# Fitting a helical minibinder to a DUF736 protein

A lone phenylalanine lies on the strands of our target site, an aromatic ring among arginines, smaller polar side chains and a few aliphatic ones. It belongs to a DUF736 domain-containing protein from Sphingomonadaceae.

Here is the target: MQIGRFREVGSGYAGRLQTLALDVPLRLVPAQPGKEKAPDWRVHLDDNGDGPEIGSGWTHERDGGGSFIALQIDCPTLARPLRANLVPARGEADAHVLLWSRPARSKRGE

And here is the starting minibinder, 86 residues long: MKKNKRRRRKFSEALTPEEREALIEMFEELGDDAPSYFEDEKKYYEDLKKELEAEGGDEEEIEWAEEYIEMVDFYMEEYEEYKKKQ

This is the structural model for those sequences.
């Protein structure tokens, strides 16, 4: 599902997470280089460019070329982390959409 | 007594009108790239799951990755139905 729209801003991204329960501004900034599994991106609430860090992102290179950024957003009010992908939008060079997959409700512990 | 093998819920039966509208917006945004994107998304979470299993990762994270893979499979099926109606 599409739950947001972002644009490139400087070396990062800015946009909004928009669901039925949430409508919040976010900013992605490059993370410091680290270990192979370290995040490539930090996710902040965008409060006049000075919001708290609430998540991380990893760039995934696609097999056919191009990439998307896998995001994990986790703050104390969430029952579980929100995971979504930031993907280039069609028809706009700078625009990206935030795509979310609703997890299946598991009852395997039946 | 109830067994632990229960049928997974169908997302089409669980989706609200708003969630279904958002799904259609995603299909329209992806266009003809949607199958390739879903395959790449699925591969990403399959690789993540393998890494977590190999490293003794958190079982909750492994279950989350499995749930995401199932959702991607559901979206692939829904996309094929969406295309037939266009």
């Amino acid at each position: 599902m599409q739950i947001g729209r972002f644009r490139e801003v400087g070396s990062g991204y800015a946009g909004r997470l928009q669901t039925l329960a949430l409508d919040v501004p976010l900013r992605l900034v490059p993370a410091q280089p680290g270990k192979e599994k370290a995040p490539d991106w930090r996710v902040h609430l965008d409060d006049n460019g000075d919001g708290p860090e609430i998540g991380s992102g990893w760039t995934h290179e696609r097999d056919g070329g191009g990439s998307f950024i896998a995001l994990q957003i986790d703050c104390p009010t969430l029952a579980r982390p929100l995971r979504a992908n930031l993907v280039p939008a069609r028809g706009e060079a700078d625009a990206h959409v935030l795509l979310w997959s609703r997890p299946a409700r598991s009852k395997r512990g039946e | 007594m109830k067994k632990n093998k229960r049928r997974r819920r169908k997302f089409s039966e669980a989706l609200t009108p708003e969630e279904r509208e958002a799904l259609i917006e995603m299909f329209e945004e992806l266009g003809d790239d949607a199958p390739s994107y879903f395959e790449d998304e699925k591969k990403y979470y399959e690789d993540l799951k393998k890494e977590l299993e190999a490293e003794g990762g958190d079982e909750e994270e492994i279950e989350w990755a499995e749930e995401y893979i199932e959702m991607v499979d559901f979206y692939m099926e829904e996309y094929e139905e969406y295309k037939k109606k266009q």

The phenylalanine is the target's Phe68, and the binder's third helix lies across it. Every structure here, and every verdict on whether binding rises, falls or holds, comes from computation and not from measurement. Each design is built on the best one so far, which we call the template, and is compared with it.

## 1. Positions 29 and 64

We change the binder's glutamate 29 to isoleucine and tryptophan 64 to tyrosine, and predicted affinity decreases. In the template, Glu29 on helix 2 forms a salt bridge with the target's Arg5, rests against Ala89 and Val97, and hydrogen-bonds to the backbone of Arg90. Trp64, on helix 4, leans on the target's Arg83. Isoleucine cannot make glutamate's polar contacts, but the variant has no reliable pose, and we cannot assign the loss to either substitution.

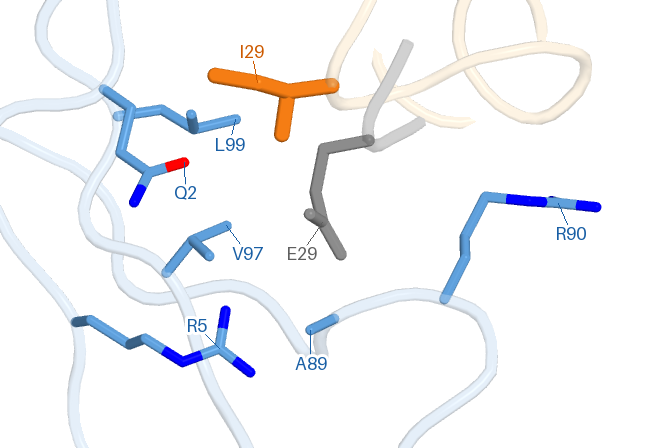
Glutamate 29 to isoleucine, with the old side chain gray, the new one orange, and target residues including Arg5, Ala89 and Arg90 blue. These views use one predicted model apiece and draw its polar contacts as dashes; some don't hold up in repeat predictions, and the text doesn't count them.

## 2. Position 36

Changing serine 36 to phenylalanine, in helix 3, is predicted to weaken binding greatly. The serine hydrogen-bonds to the target's Arg62. A phenyl ring gives up that bond and needs far more room, which may be the trouble in this template, although the variant cannot be placed with confidence.

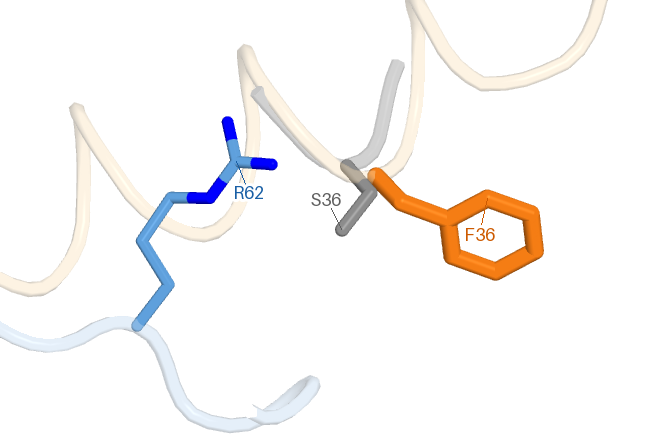
Serine 36 to phenylalanine, beside the target's Arg62.

## 3. Position 33

One turn earlier in that helix, aspartate 33 to leucine is computed to be unfavorable. Asp33 pairs with the positive charge of the target's Arg62, which leucine cannot do. The new pose is uncertain, so we can only infer that the starting design relies on this salt bridge.

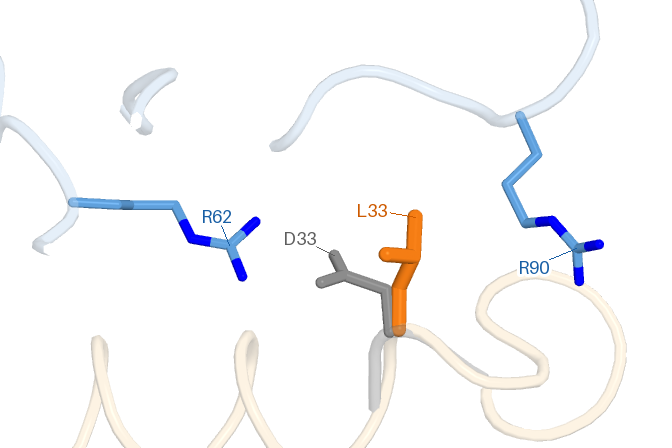
Aspartate 33 to leucine, laid onto the template's pose near the target's Arg62 and Arg90.

## 4. Positions 41 and 64

Pairing glutamate 41 to asparagine with tryptophan 64 to tyrosine leaves predicted affinity about the same. In helix 3, Asn41 preserves the hydrogen bond to the target's Asn85. Tyr64 leaves the target's Arg83 for Arg80, Pro81 and Pro103, and bonds to the Pro81 backbone. The binder's Tyr75 gains a bond to the backbone of target Arg102, but its Tyr44 loses target Phe68 and its Glu61 loses a salt bridge with target Arg83. Gains and losses may cancel, and the template stays.

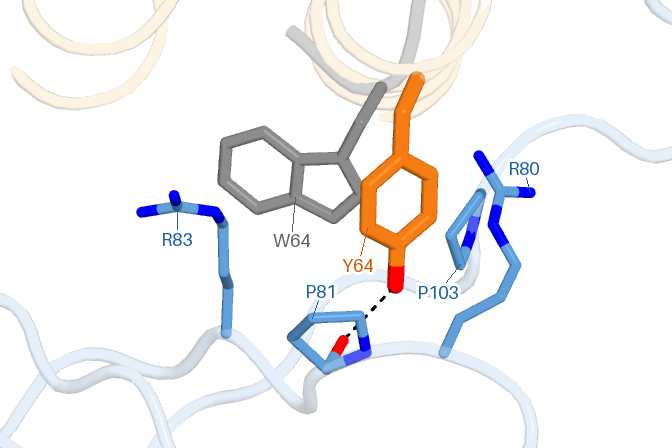
Tryptophan 64 to tyrosine, among the target's Arg80, Pro81, Arg83 and Pro103.

## 5. Position 41

Glutamate 41 to histidine is predicted to destabilize the complex. Both glutamate and asparagine can hydrogen-bond to the target's Asn85 from here. Perhaps the bulky, rigid histidine ring cannot find the same geometry, but we have no dependable pose to check.

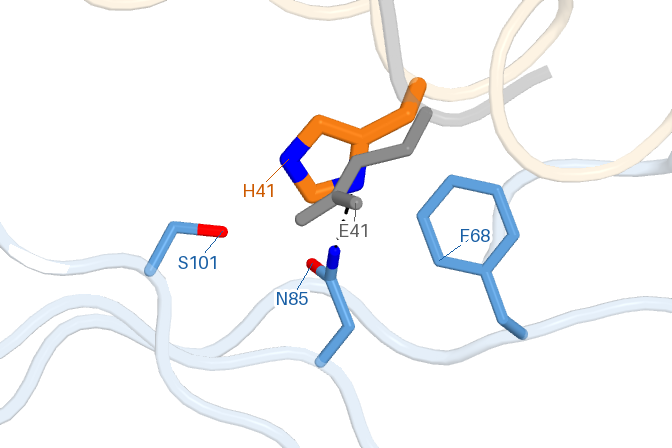
Glutamate 41 to histidine, with the target's Phe68, Asn85 and Ser101.

## 6. Position 4

With asparagine 4 to glutamine, in helix 1, predicted binding is essentially unchanged. Neither amide makes a lasting contact with the target. The binder's Met71 loses touch with the target's Arg102 at no evident cost, and the starting design remains our template.

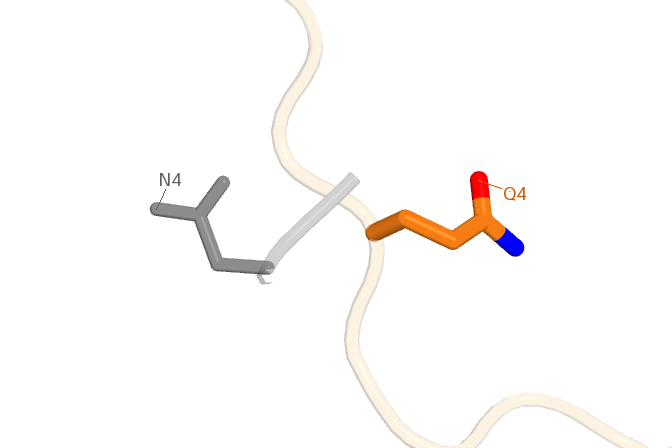
Asparagine 4 to glutamine, with the old binder laid onto the new pose and no target residue close enough to draw.

## 7. Positions 11 and 52

Now we change phenylalanine 11 to tyrosine and leucine 52 to tyrosine, and predicted affinity increases. Phe11, in helix 1, sits against the target's Ala104, whereas Tyr11 has no steady partner. In helix 3, Leu52 has none either, and Tyr52 only grazes the target's Arg83. These contacts do not explain the gain, and neither substitution can claim it alone. Both enter the template.

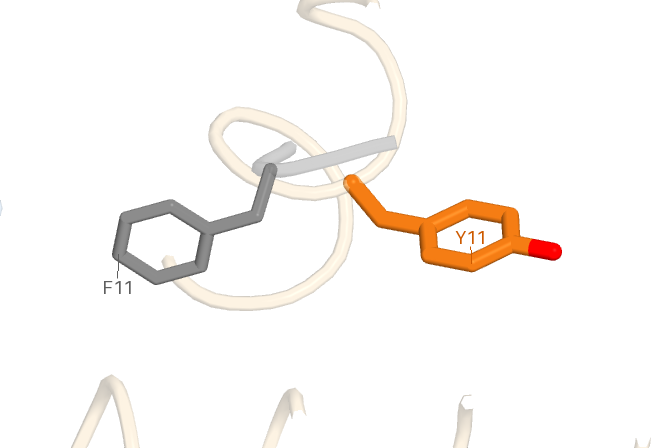
Phenylalanine 11 to tyrosine, with the old binder laid onto the new pose and no target residue within drawing range.

## 8. Position 14

Alanine 14 to lysine is computed to be roughly neutral. The alanine, in helix 1, has no stable contact, and the longer lysine just brushes the target's Arg102 and Arg105. A positive side chain has little to offer two arginines, and we keep the template.

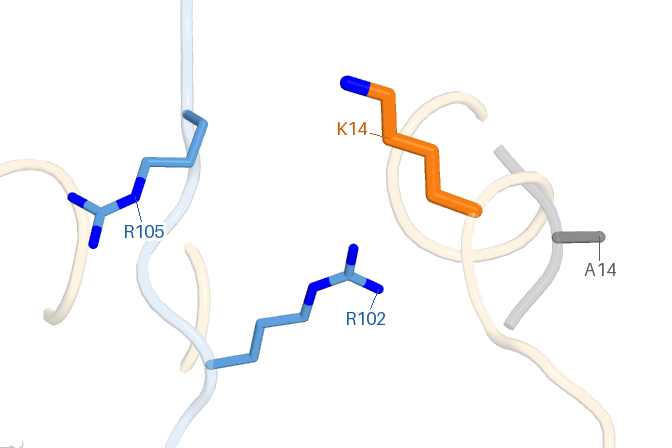
Alanine 14 to lysine, near the target's Arg102 and Arg105.

## 9. Position 64

Tryptophan 64 to tyrosine, this time alone, is predicted to strengthen binding. In this template the tryptophan touches the target's Arg80, Pro81 and Arg83. Tyrosine keeps the first two, exchanges Arg83 for Pro103, and hydrogen-bonds to the Pro81 backbone. Its ring suits the flat faces of prolines, while its hydroxyl suits an exposed backbone.

Meanwhile the target's Arg83 trades its salt bridge with binder Glu61 for a hydrogen bond with binder Tyr52. The binder's Glu67 gains a backbone-to-backbone bond with target Ala104, and its Tyr44 leaves target Phe68. Design 4 lacks Tyr52 and also alters position 41, and either difference might explain why it gains nothing. Tyr64 is carried forward.

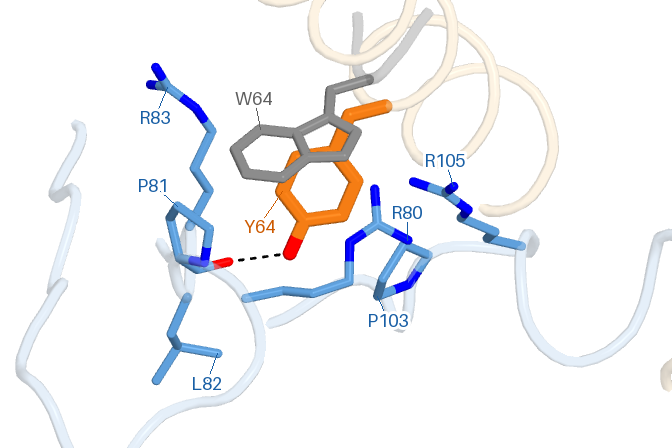
Tryptophan 64 to tyrosine, with target residues including Arg80, Pro81, Arg83 and Pro103.

## 10. Positions 36 and 40

Together, serine 36 to phenylalanine and aspartate 40 to valine are predicted to stabilize the complex. Both old side chains make polar contacts with the target's Arg62. Asp40 also bonds to the backbone of target Asp63, uncomfortably near that residue's negative charge. Now Phe36 spreads over the target's His60, Glu61, Arg62 and Phe68, and Val40 joins it against His60 and Phe68.

The whole pose shifts. Helix 2 gives up contacts with the target's Met1 and Arg102, while binder residues Tyr11, Glu29 and Asp33 reach the target's Pro103, Gln2 and Gly66 backbone, respectively. A nonpolar patch seems to replace a polar network. Phe36 alone fares badly in design 2, so it may need Val40 or the other substitutions made since. The pair joins the template.

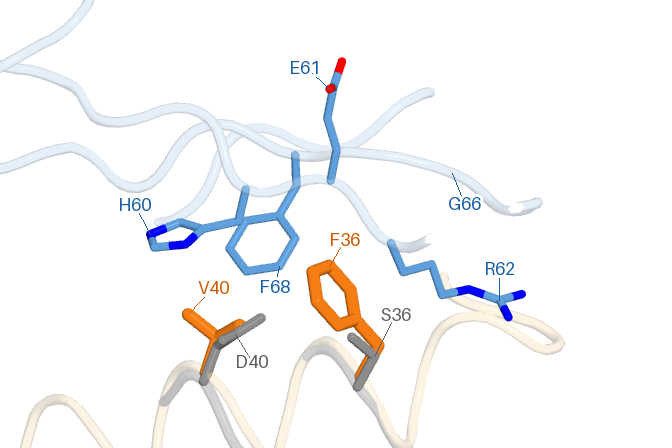
Serine 36 to phenylalanine and aspartate 40 to valine, with the old binder laid onto the new pose by the target's His60, Arg62 and Phe68.

## 11. Positions 29 and 61

When we change the binder's glutamate 29 to serine and glutamate 61 to proline, predicted affinity decreases. Glu29 bonds to the target's Gln2 and Arg90 backbone and lies along Ala89 and Val97, whereas the short serine scarcely reaches Pro88. Binder Glu28 and Tyr11 also lose their contacts with target Arg90 and Pro103, respectively. Position 61 has no steady contact either way, but proline could disturb helix 4, so either substitution may contribute. Neither is kept.

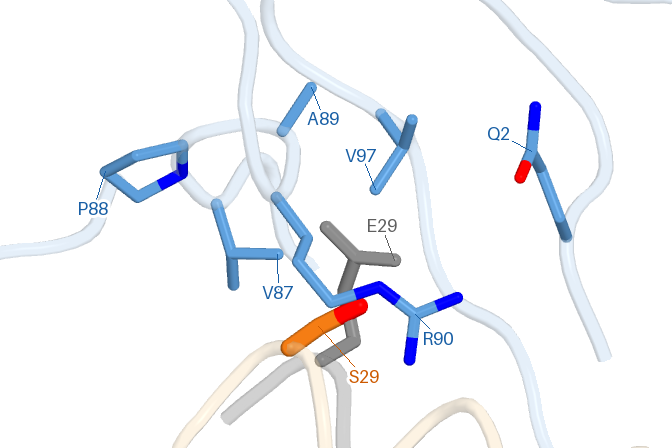
Glutamate 29 to serine, with target residues including Gln2, Pro88, Ala89 and Arg90.

## 12. Position 37

Tyrosine 37 to tryptophan is computed to be strongly unfavorable. From helix 3, Tyr37 nestles among the target's Phe68, Asn85, Val87 and Leu99, and hydrogen-bonds to Asn85. Tryptophan still touches the first two but loses the bond and both aliphatic partners. Elsewhere, binder Glu29 trades target Gln2 and Ala89 for Leu99, and binder Glu67 leaves target Pro103. The larger ring apparently fits poorly.

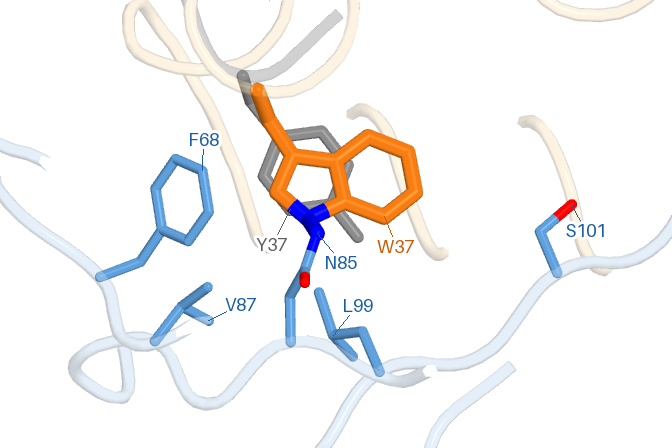
Tyrosine 37 to tryptophan, with the target's Phe68, Asn85, Val87, Leu99 and Ser101.

## 13. Position 37

With tyrosine 37 to phenylalanine, predicted affinity decreases sharply. Only a hydroxyl is removed, yet the bond to the target's Asn85 goes, as do the contacts with Val87 and Leu99. Binder Glu29 also slips off target Ala89. This suggests that the hydroxyl both bonds and holds the ring in place.

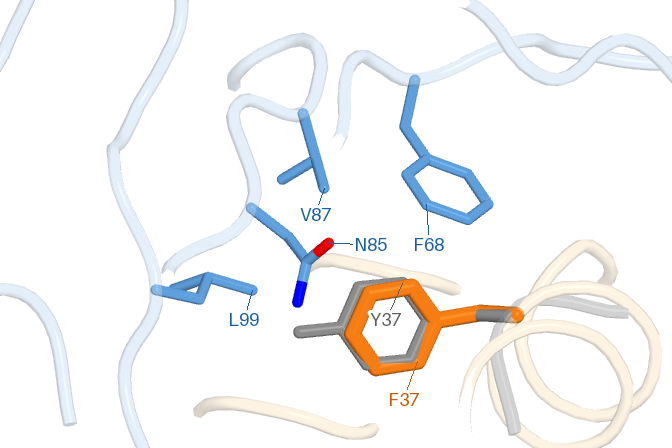
Tyrosine 37 to phenylalanine, among the target's Phe68, Asn85, Val87 and Leu99.

## 14. Position 37

Tyrosine 37 to arginine is predicted to weaken binding severely. No trustworthy pose emerges. Arginine can donate hydrogen bonds, but a flexible, charged chain is probably a poor match for the target's nonpolar Phe68, Val87 and Leu99. The template keeps its tyrosine.

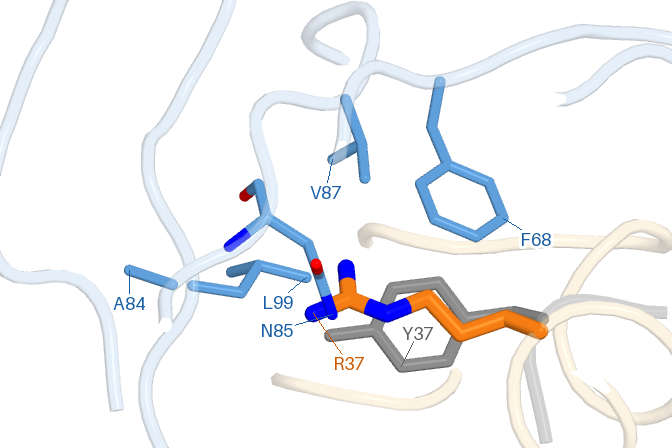
Tyrosine 37 to arginine, laid onto the template's pose near target residues including Phe68, Asn85 and Leu99.

## 15. Position 11

Changing tyrosine 11 to aspartate makes little difference to predicted affinity. In the current template, Tyr11 lies against the target's Pro103 and Ala104 and bonds to the Ala104 backbone. Aspartate instead forms a salt bridge with the target's Arg105. It looks like an even trade, and Tyr11 stays.

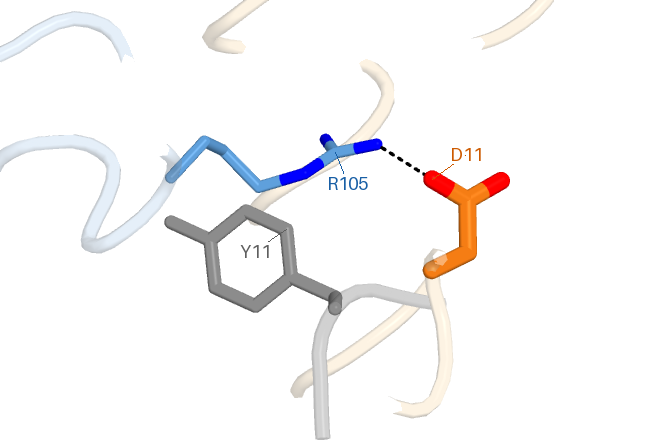
Tyrosine 11 to aspartate, with the old binder laid onto the new pose beside the target's Arg105.

## 16. Position 33

On the present template, aspartate 33 to leucine is computed to be favorable. Asp33 has a salt bridge with the target's Arg62 and a bond to the Gly66 backbone. Leucine gives up both and settles against Gly66, where the lack of a side chain leaves room. The binder's neighboring Asp32 takes over Arg62, with a salt bridge and a backbone hydrogen bond. That handover may depend on the shifted pose, which would account for the contrast with design 3. Leu33 enters the template.

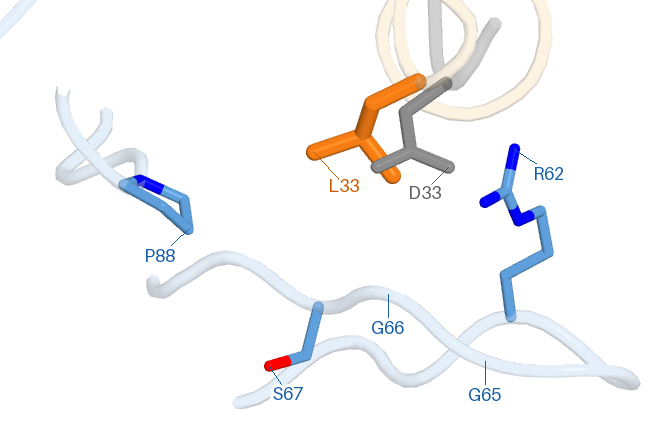
Aspartate 33 to leucine, with target residues including Arg62, Gly66 and Pro88.

## 17. Position 11

We return to tyrosine 11 to aspartate, and predicted binding holds about level. Here Tyr11 touches only the target's Ala104, and aspartate finds no lasting partner. The binder's Glu67 also loses a salt bridge with target Arg105. Neither contact appears decisive, and the template is unchanged.

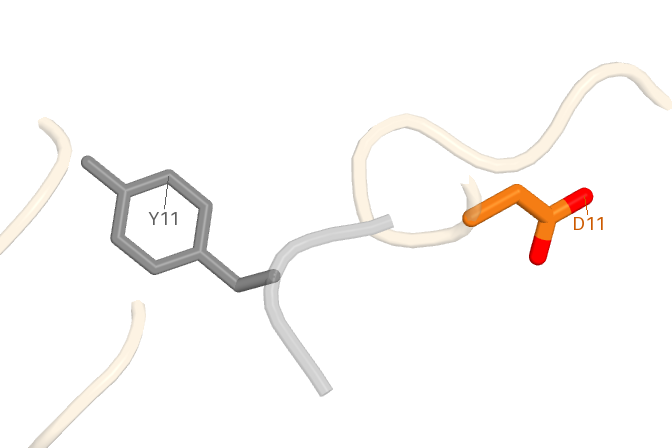
Tyrosine 11 to aspartate, with the old binder laid onto the new pose and no target residue near enough to show.

## 18. Position 69

Isoleucine 69 to valine, in helix 4, has no appreciable effect on the computed stability of the complex. Neither side chain engages the target consistently. The salt bridge from binder Glu67 to target Arg105 again disappears without an obvious penalty, and we keep Ile69.

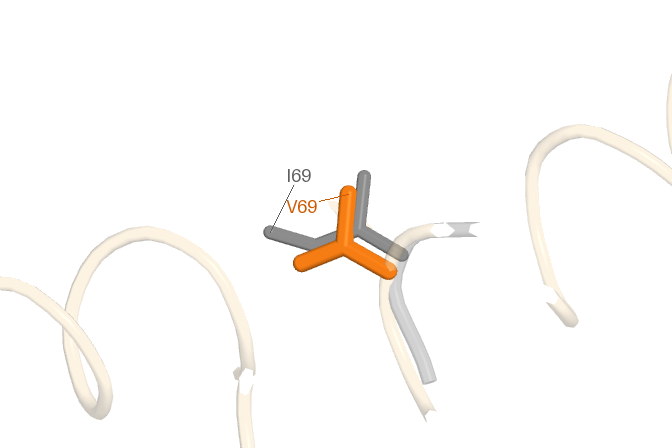
Isoleucine 69 to valine, with no target residue close enough to draw.

## What the target wants

The best design overall is design 16, with a predicted affinity far above that of the start and a confidently modelled interface. It carries Tyr11, Leu33, Phe36, Val40, Tyr52 and Tyr64.

Here is its sequence: MKKNKRRRRKYSEALTPEEREALIEMFEELGDLAPFYFEVEKKYYEDLKKEYEAEGGDEEEIEYAEEYIEMVDFYMEEYEEYKKKQ

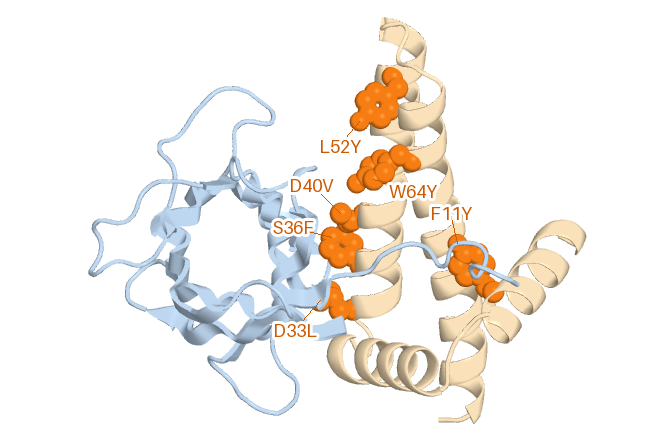
The whole final complex, with the target pale blue, the binder pale orange, and the side chains that differ from the start as orange spheres.

Above all, the predictions favor tyrosine at binder position 37, with its ring against the target's Phe68, Val87 and Leu99 and its hydroxyl bonded to Asn85. Around it they favor a nonpolar face on helix 3: Phe36 and Val40 together over the target's His60 and Phe68, then Leu33 on target Gly66, with binder Asp32 answering the charge of target Arg62.

Polar groups flank that face. The binder's Glu29 reaches the target's Gln2 and Arg90 backbone, and its Glu41 engages the target's Arg83 and Asn85. Tyrosine is favored at binder position 64, beside target Arg80, once Tyr11 and Tyr52 are present, although neither its bond to target Pro81 nor the bond from Tyr52 to target Arg83 persists in the final model. Binder positions 4, 11, 14 and 69 tolerate the single substitutions tried.

The predictions argue against tryptophan, phenylalanine or arginine at 37 and histidine at 41. Less certainly, they argue against replacing Glu29, which is changed only alongside other substitutions. They also disfavor putting Leu33 or Phe36 alone into the starting design's polar contacts with target Arg62, since each is favored only in designs that also have nonpolar neighbors on that helix.